The target was a DUF6966 domain-containing protein from Gammaproteobacteria.

Target sequence: MELNEAIQSFNKLLSKHGVKGMKLSDVRTASSARTVLSKFGGMGSINDIYICTANGHNIKPEQEAAANAELHELLECIYQHCKDRSK

Starting nanobody, numbered sequentially along the chain: ELQLVESGGGLVQAGGSLTVSCAASGDIVFIIGMGWSRQAPGKERELVAEIGSFGRIKYADTVKGRFTISRDNAKNTLYLQMNSLKPEDTAMYYCAALVFRRGNYHYHWGQGTQVTVSG

The two are predicted to dock like this:
Amino acid sequence: MELNEAIQSFNKLLSKHGVKGMKLSDVRTASSARTVLSKFGGMGSINDIYICTANGHNIKPEQEAAANAELHELLECIYQHCKDRSK
Amino acid sequence: ELQLVESGGGLVQAGGSLTVSCAASGDIVFIIGMGWSRQAPGKERELVAEIGSFGRIKYADTVKGRFTISRDNAKNTLYLQMNSLKPEDTAMYYCAALVFRRGNYHYHWGQGTQVTVSG
Repeated sequence: MELNEAIQSFNKLLSKHGVKGMKLSDVRTASSARTVLSKFGGMGSINDIYICTANGHNIKPEQEAAANAELHELLECIYQHCKDRSK
Repeated sequence: ELQLVESGGGLVQAGGSLTVSCAASGDIVFIIGMGWSRQAPGKERELVAEIGSFGRIKYADTVKGRFTISRDNAKNTLYLQMNSLKPEDTAMYYCAALVFRRGNYHYHWGQGTQVTVSG
């Protein structure tokens, strides 16, 4: 999956489920790749996003596992591509 | 690779307090939750406390009201404050991290820190 396609899919997934407070911009330069990478800081960072009904998101409990697996797959993809482009 | 290093264990008298720490380093980017488990001699490892996404906290019934889990996100460090300790709390305390990689959830474990509560 191309990096900016993964970013658009990430933003769409969050928007679909009403998750607010995080949106990524397209990456066009090594500098913009480093900006995205800076959001991957470990605990409390972009990896702490969890899509669930308990947080007021537009999702059913039985859908949560699949949505969060998709979220985590997209985040892994975005991280690896940004790491490659930040050089 | 992800490394988890526990510290702060030791010997304490019943009724006393102790804090154990777990420092995470290396491939910390994919950590989605952390927690403490413990294992006493001849017993199975049991969950003590966990802190997951959005800081959601869960405790084993045997420690509720006595133990407090917390994290320092800037240091990637997990803490367990243990109060009103009992001899039954004697165990090796293990830090665990839940990681999502390549479509799968994986637990990563530290080597443990010993807590011994004497009566």

Every structure and every effect on binding described here was a computer prediction, not a measurement.

## Y105H in CDR3

Against the starting nanobody, which served as the first parent, Y105H likely lost on binding. The binder's Y105 had only grazed target residues N68, A69 and H72, yet with histidine there the nanobody could not be placed on the target with confidence. Such light contacts did not explain the result. Tyrosine stayed.

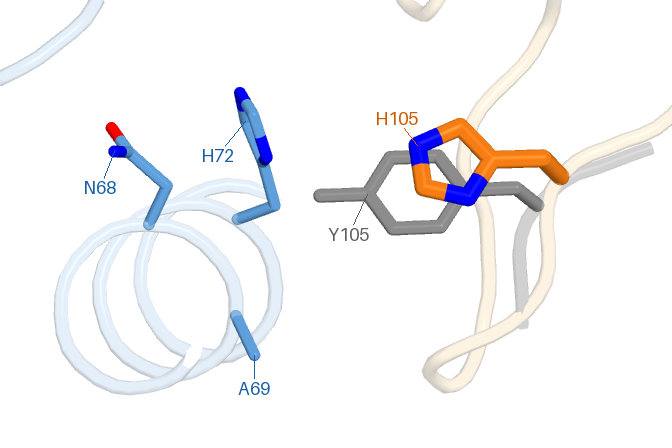
Y105H, with the old side chain in gray, the new one in orange and target residues N68, A69 and H72 in blue. These views use one predicted model apiece and draw its polar contacts as dashes; the discussion ignores those that don't recur across predictions.

## S53G in CDR2

The predicted consequence of S53G was stronger binding. Serine had rested against the target's Y50, whereas glycine just brushed D48, Y50 and N55. Since removing a side chain helped, the loop may have benefited from the extra room or from glycine's wider range of backbone angles. This mutant became the parent.

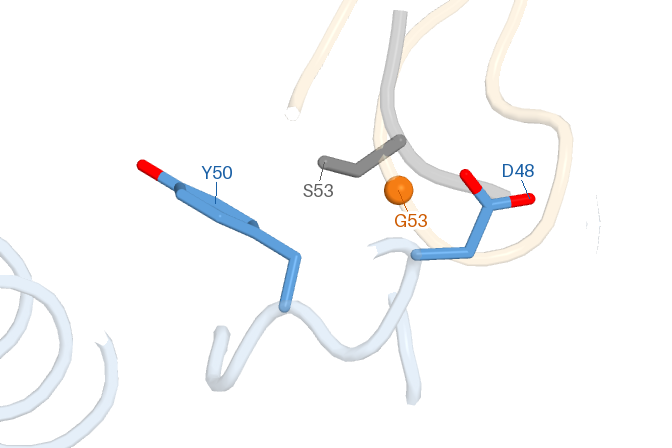
S53G beside target residues D48 and Y50.

## I28L in CDR1

In the I28L mutant, the binder's modelled hold on the target was weaker. Isoleucine had packed against G42 in a target loop, while leucine made only glancing contact with G42 and N47. The two side chains are the same size, so isoleucine's branch near the backbone probably fitted this glycine-rich stretch better. I28 was kept.

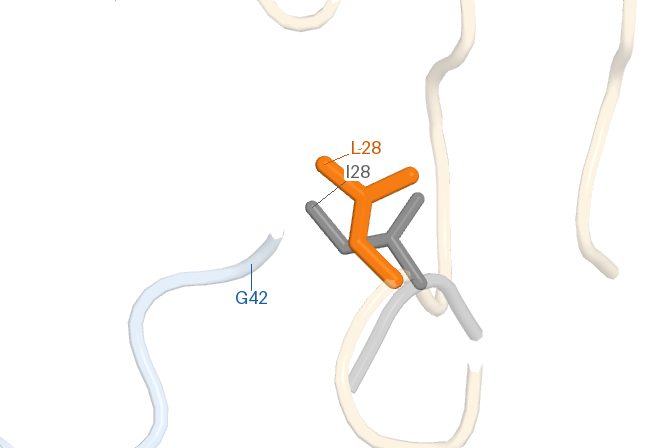
I28L next to the target's G42.

## G55A in CDR2

G55A left predicted affinity about where it was. Neither glycine nor alanine kept up a contact with the target, so the added methyl group apparently had little to do. Over in CDR3, the binder's G103 gained a backbone hydrogen bond to target E76, without evident benefit. The parent was unchanged.

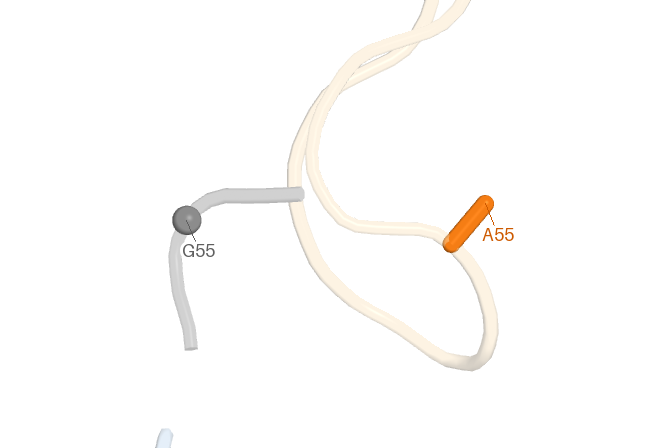
G55A, with the old binder laid onto the new pose and no target residue close enough to draw.

## R101Y in CDR3

Computationally, the binder carrying R101Y bound less favorably than the parent. Arginine had formed a salt bridge with E76 on a target helix, and tyrosine hardly reached that glutamate, although the binder's G103 picked up a backbone hydrogen bond to it. This mutant alone could not separate the loss of a charge from the cost of fitting in a rigid ring. R101 remained.

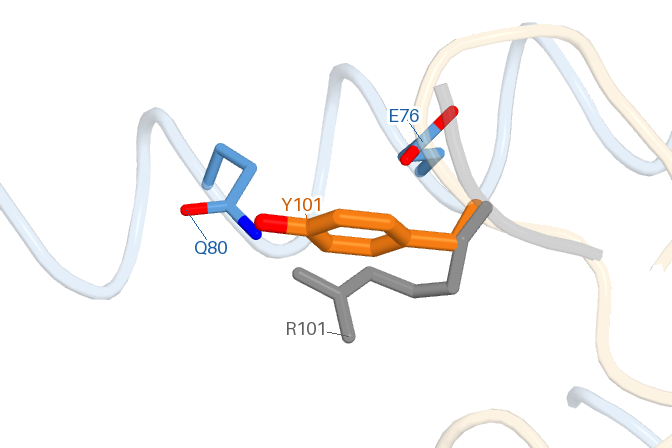
R101Y with target residues E76 and Q80.

## V29A, I31V and R56G

Set against the parent, the combination of V29A, I31V and R56G likely came out behind on binding. In CDR1, A29 kept valine's contact with target Y79 but lost F40, and V31 made a backbone hydrogen bond to target N47, which isoleucine had only skimmed. In CDR2, G56 gave up arginine's packing against target Y50. The lost packing may have outweighed the new bond, but no single mutation could be blamed. The set was dropped.

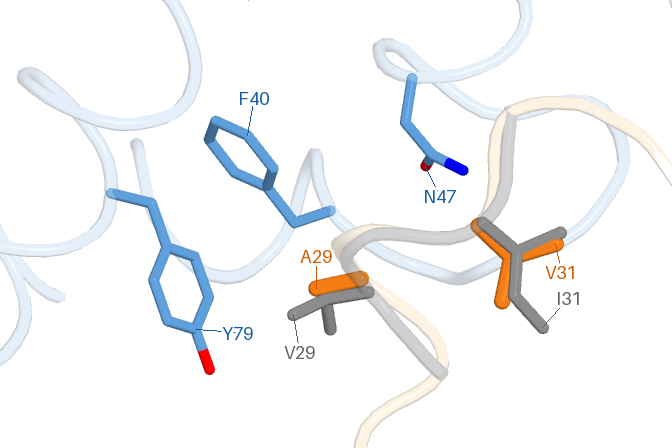
V29A and I31V near target residues F40, N47 and Y79.

## G52K in CDR2

G52K resulted in stronger predicted binding. Glycine had made no lasting contact, while lysine lay against the target's Y50, a natural pairing of a long aliphatic stem with an aromatic ring. Its neighbors engaged too: the binder's G55 and R56 gained backbone hydrogen bonds to target N55, and R56 packed against target C52. Lysine may therefore have helped seat the whole loop. It joined S53G in the parent.

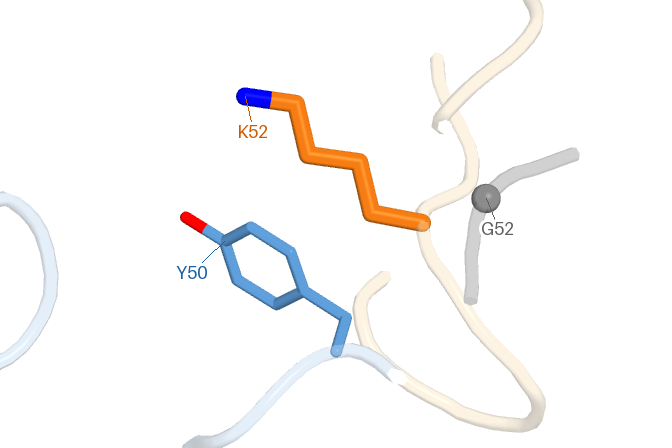
G52K and the target's Y50.

## R56M in CDR2

With R56M, the binder's computed grip on the target weakened. Methionine preserved the packing against target Y50 and C52 and the backbone hydrogen bond to N55, but it could not replace arginine's salt bridge with E64. Because the other contacts survived, the missing positive charge was the likeliest cause. The parent kept R56.

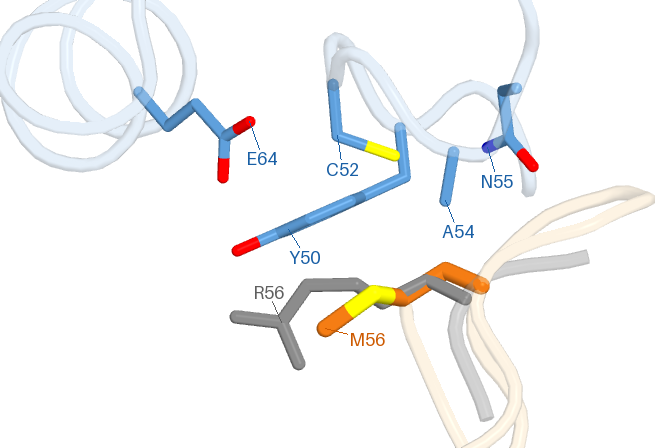
R56M among target residues Y50, C52, A54, N55 and E64.

## F54P in CDR2

F54P raised the binder's predicted affinity. For all its size, phenylalanine had made scant contact with the target's N55 in this parent, whereas the compact proline ring settled against it. Proline also restricts the backbone, which may have held the CDR2 turn in a shape suited to the target loop. The mutation was carried forward.

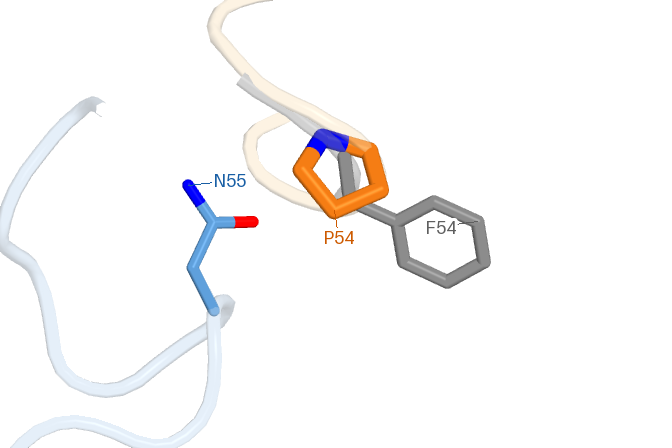
F54P beside the target's N55.

## V29A, I32T and G55A

In the computation, the binder carrying V29A, I32T and G55A bound more favorably than the parent. A29 again kept target Y79 and let go of F40. T32 packed against target H72 as isoleucine had, and A55 retained the backbone hydrogen bond to target N55.

The new contacts lay elsewhere: binder F30 met target E76, binder R56 met target A54, and the framework residue N76 hydrogen-bonded to the backbone of target G41. That suggested a small resettling of the interface, which could not be credited to any one mutation. All three entered the parent.

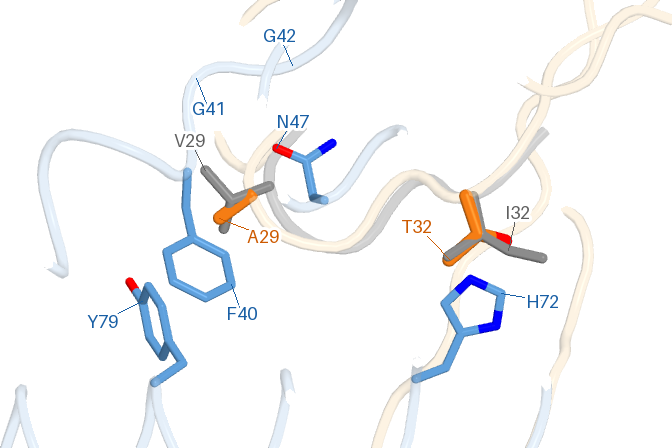
V29A and I32T with target residues F40, G41, G42, N47, H72 and Y79.

## R101Q in CDR3

Against the parent, R101Q likely tied on binding. The salt bridge with target E76 dwindled to a faint touch, and the binder's R56 lost its packing against target A54. The bridge thus seemed dispensable, at least in this parent, and tyrosine's earlier setback may have owed more to its bulk or shape than to the missing charge. Arginine was retained.

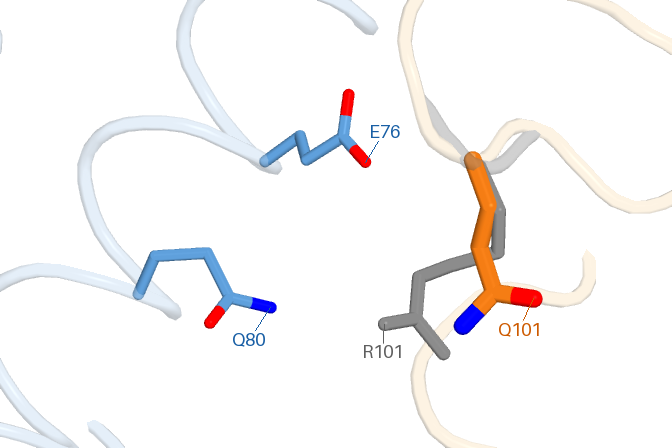
R101Q with target residues E76 and Q80.

## G53S in CDR2

The expected effect of G53S, which restored the original serine, was weaker binding. Serine made a backbone hydrogen bond to target N55, where glycine had made only light contact. However, the binder's R56 lost its own bond to N55, and in CDR1, I28 and A29 lost their packing against target G41 and Y79, respectively. Glycine had now beaten serine in two backgrounds, perhaps because a side chain here disturbed how the binder sat. G53 stayed.

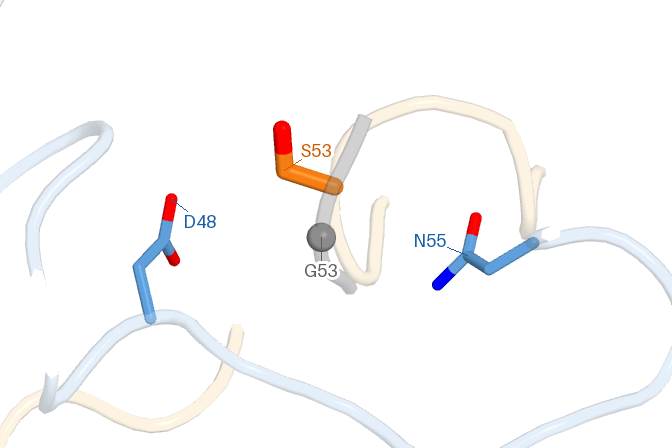
G53S near target residues D48 and N55.

## A55F, R56K and R102G

In the mutant combining A55F, R56K and R102G, the predicted hold on the target was essentially unchanged. F55 and G102 kept the backbone hydrogen bonds to target N55 and E76, respectively, despite very different side chains. K56 lost target A54 but preserved the contacts with Y50, C52 and N55, along with the E64 salt bridge. This fitted the idea that position 56 needed a positive charge, though the mutations could have offset one another. None was adopted.

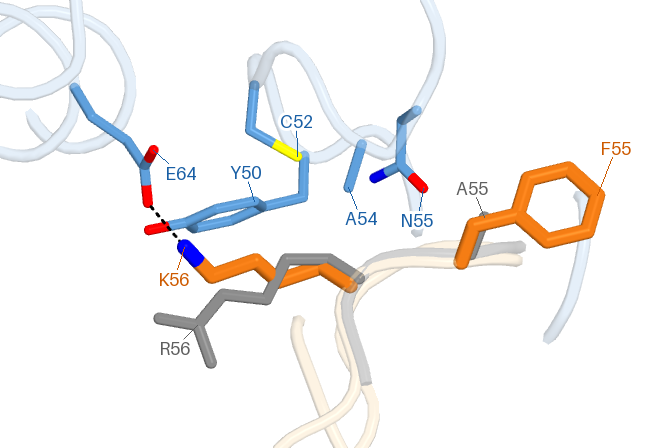
R56K and A55F with target residues Y50, C52, A54, N55 and E64.

## K52V in CDR2

K52V lowered the computed affinity. Like lysine, valine packed against target Y50 and made a backbone hydrogen bond to N55, so the contacts did not explain the difference. Lysine's reach or charge may have supplied something that neither glycine nor valine could. The parent kept K52.

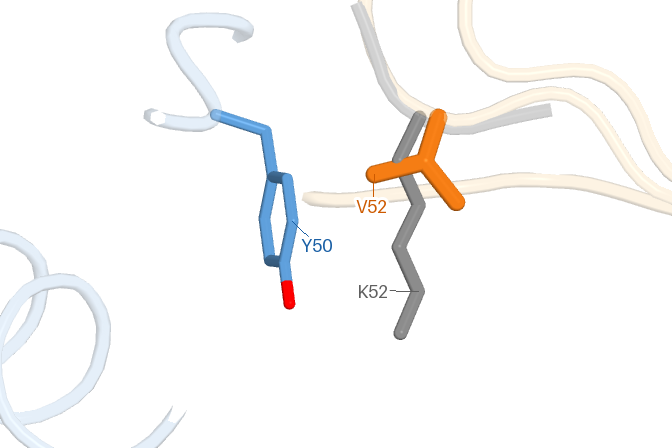
K52V and the target's Y50.

## A29Y in CDR1

As modelled, the binder carrying A29Y bound comparably to the parent. Tyrosine reached target F40 and G41 in addition to Y79, alanine's only packing partner. Meanwhile, in CDR3, F100 lost its packing against target E76 and G103 lost its backbone hydrogen bond to it. Gains in one loop may have cancelled losses in the other. Alanine remained.

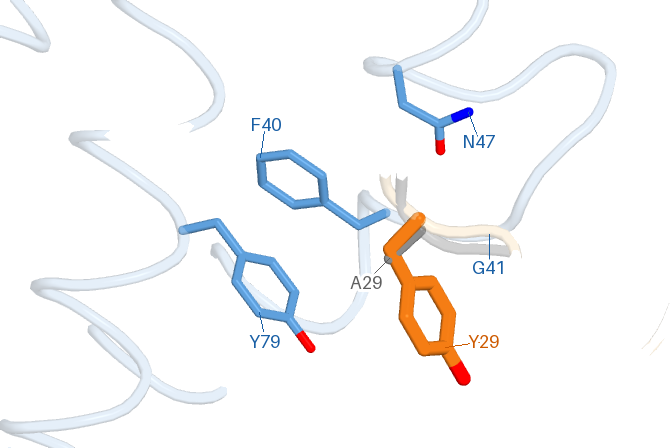
A29Y among target residues F40, G41, N47 and Y79.

## F30L in CDR1

F30L likely drew level with the parent on binding. Leucine kept phenylalanine's contacts with target E76 and Y79 and added F40, while the binder's G103 lost its backbone hydrogen bond to E76. A sizeable hydrophobic side chain seemed to be enough here, with or without a ring. F30 was left in place.

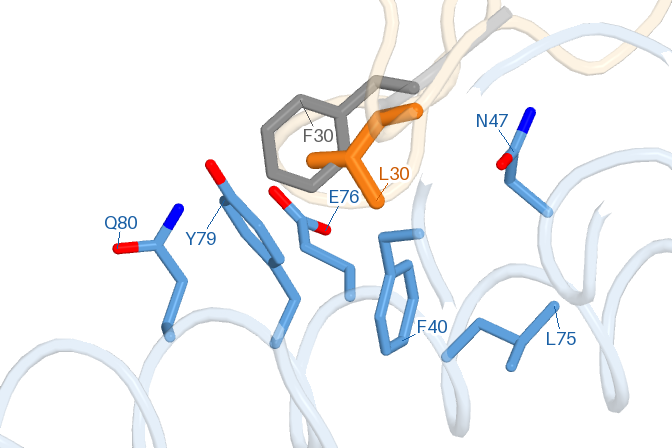
F30L with target residues F40, N47, L75, E76, Y79 and Q80.

## I31V in CDR1

The predicted result of I31V was preserved binding. Both residues made a backbone hydrogen bond to target N47, an interaction that presumably had no need of isoleucine's extra carbon. The mutation was not carried forward.

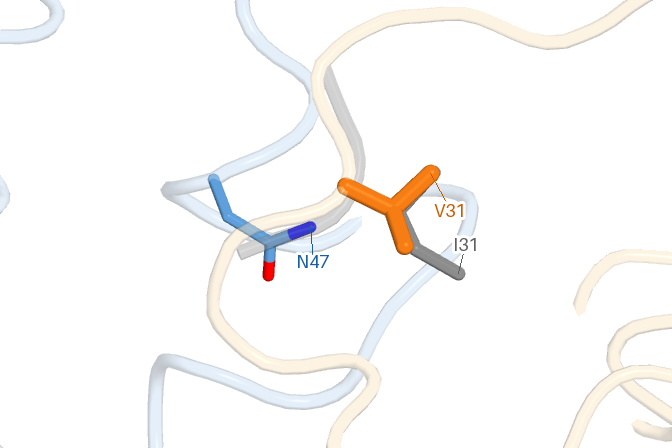
I31V beside the target's N47.

## The resulting design

The best design overall was the parent formed when V29A, I32T and G55A joined S53G, G52K and F54P. It was predicted to bind far better than the starting nanobody, and its interface was modelled with confidence.

Final sequence: ELQLVESGGGLVQAGGSLTVSCAASGDIAFITGMGWSRQAPGKERELVAEIKGPARIKYADTVKGRFTISRDNAKNTLYLQMNSLKPEDTAMYYCAALVFRRGNYHYHWGQGTQVTVSG

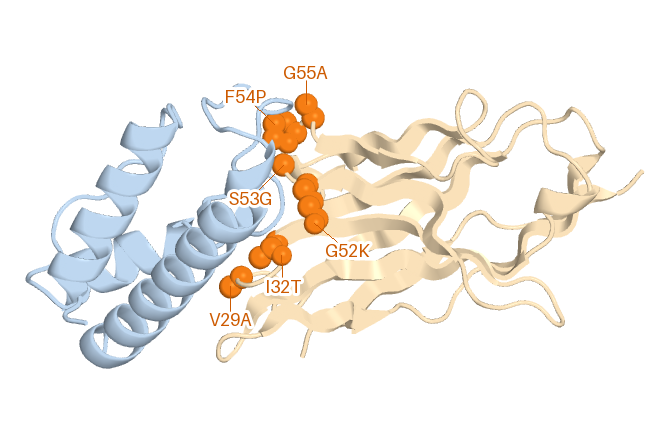
The final complex, with the target in pale blue, the binder in pale orange and side chains that differ from the start as orange spheres.

## What this target wants

The predictions favored a CDR2 fitted closely to the target loop around Y50 and N55. On the binder, that meant lysine at 52, glycine at 53, proline at 54 and a long, positively charged side chain at 56 to reach target E64. Position 55 bonded through its backbone and appeared tolerant.

In CDR1, they favored isoleucine at 28 against the target's glycine-rich loop. Phenylalanine or leucine served at 30, alanine or tyrosine at 29, and isoleucine or valine at 31. Threonine at 32, against target H72, was tested only alongside other mutations.

CDR3 lay along the target helix bearing H72, E73 and E76. Tyrosine was preferred at 105, where it ended up packing against and hydrogen-bonding to H72. Binder F100 supplied further packing, positions 102 and 103 supplied backbone hydrogen bonds, and 101 accepted arginine or glutamine. The binder's M34, R71, N73 and N76 gathered around target M43, with R71 also forming a salt bridge to target D48, but like F100 these were never varied.

The changes the predictions argued against were leucine at 28, glycine or valine at 52, serine at 53, a return to phenylalanine at 54, loss of the charge at 56, tyrosine at 101 and histidine at 105.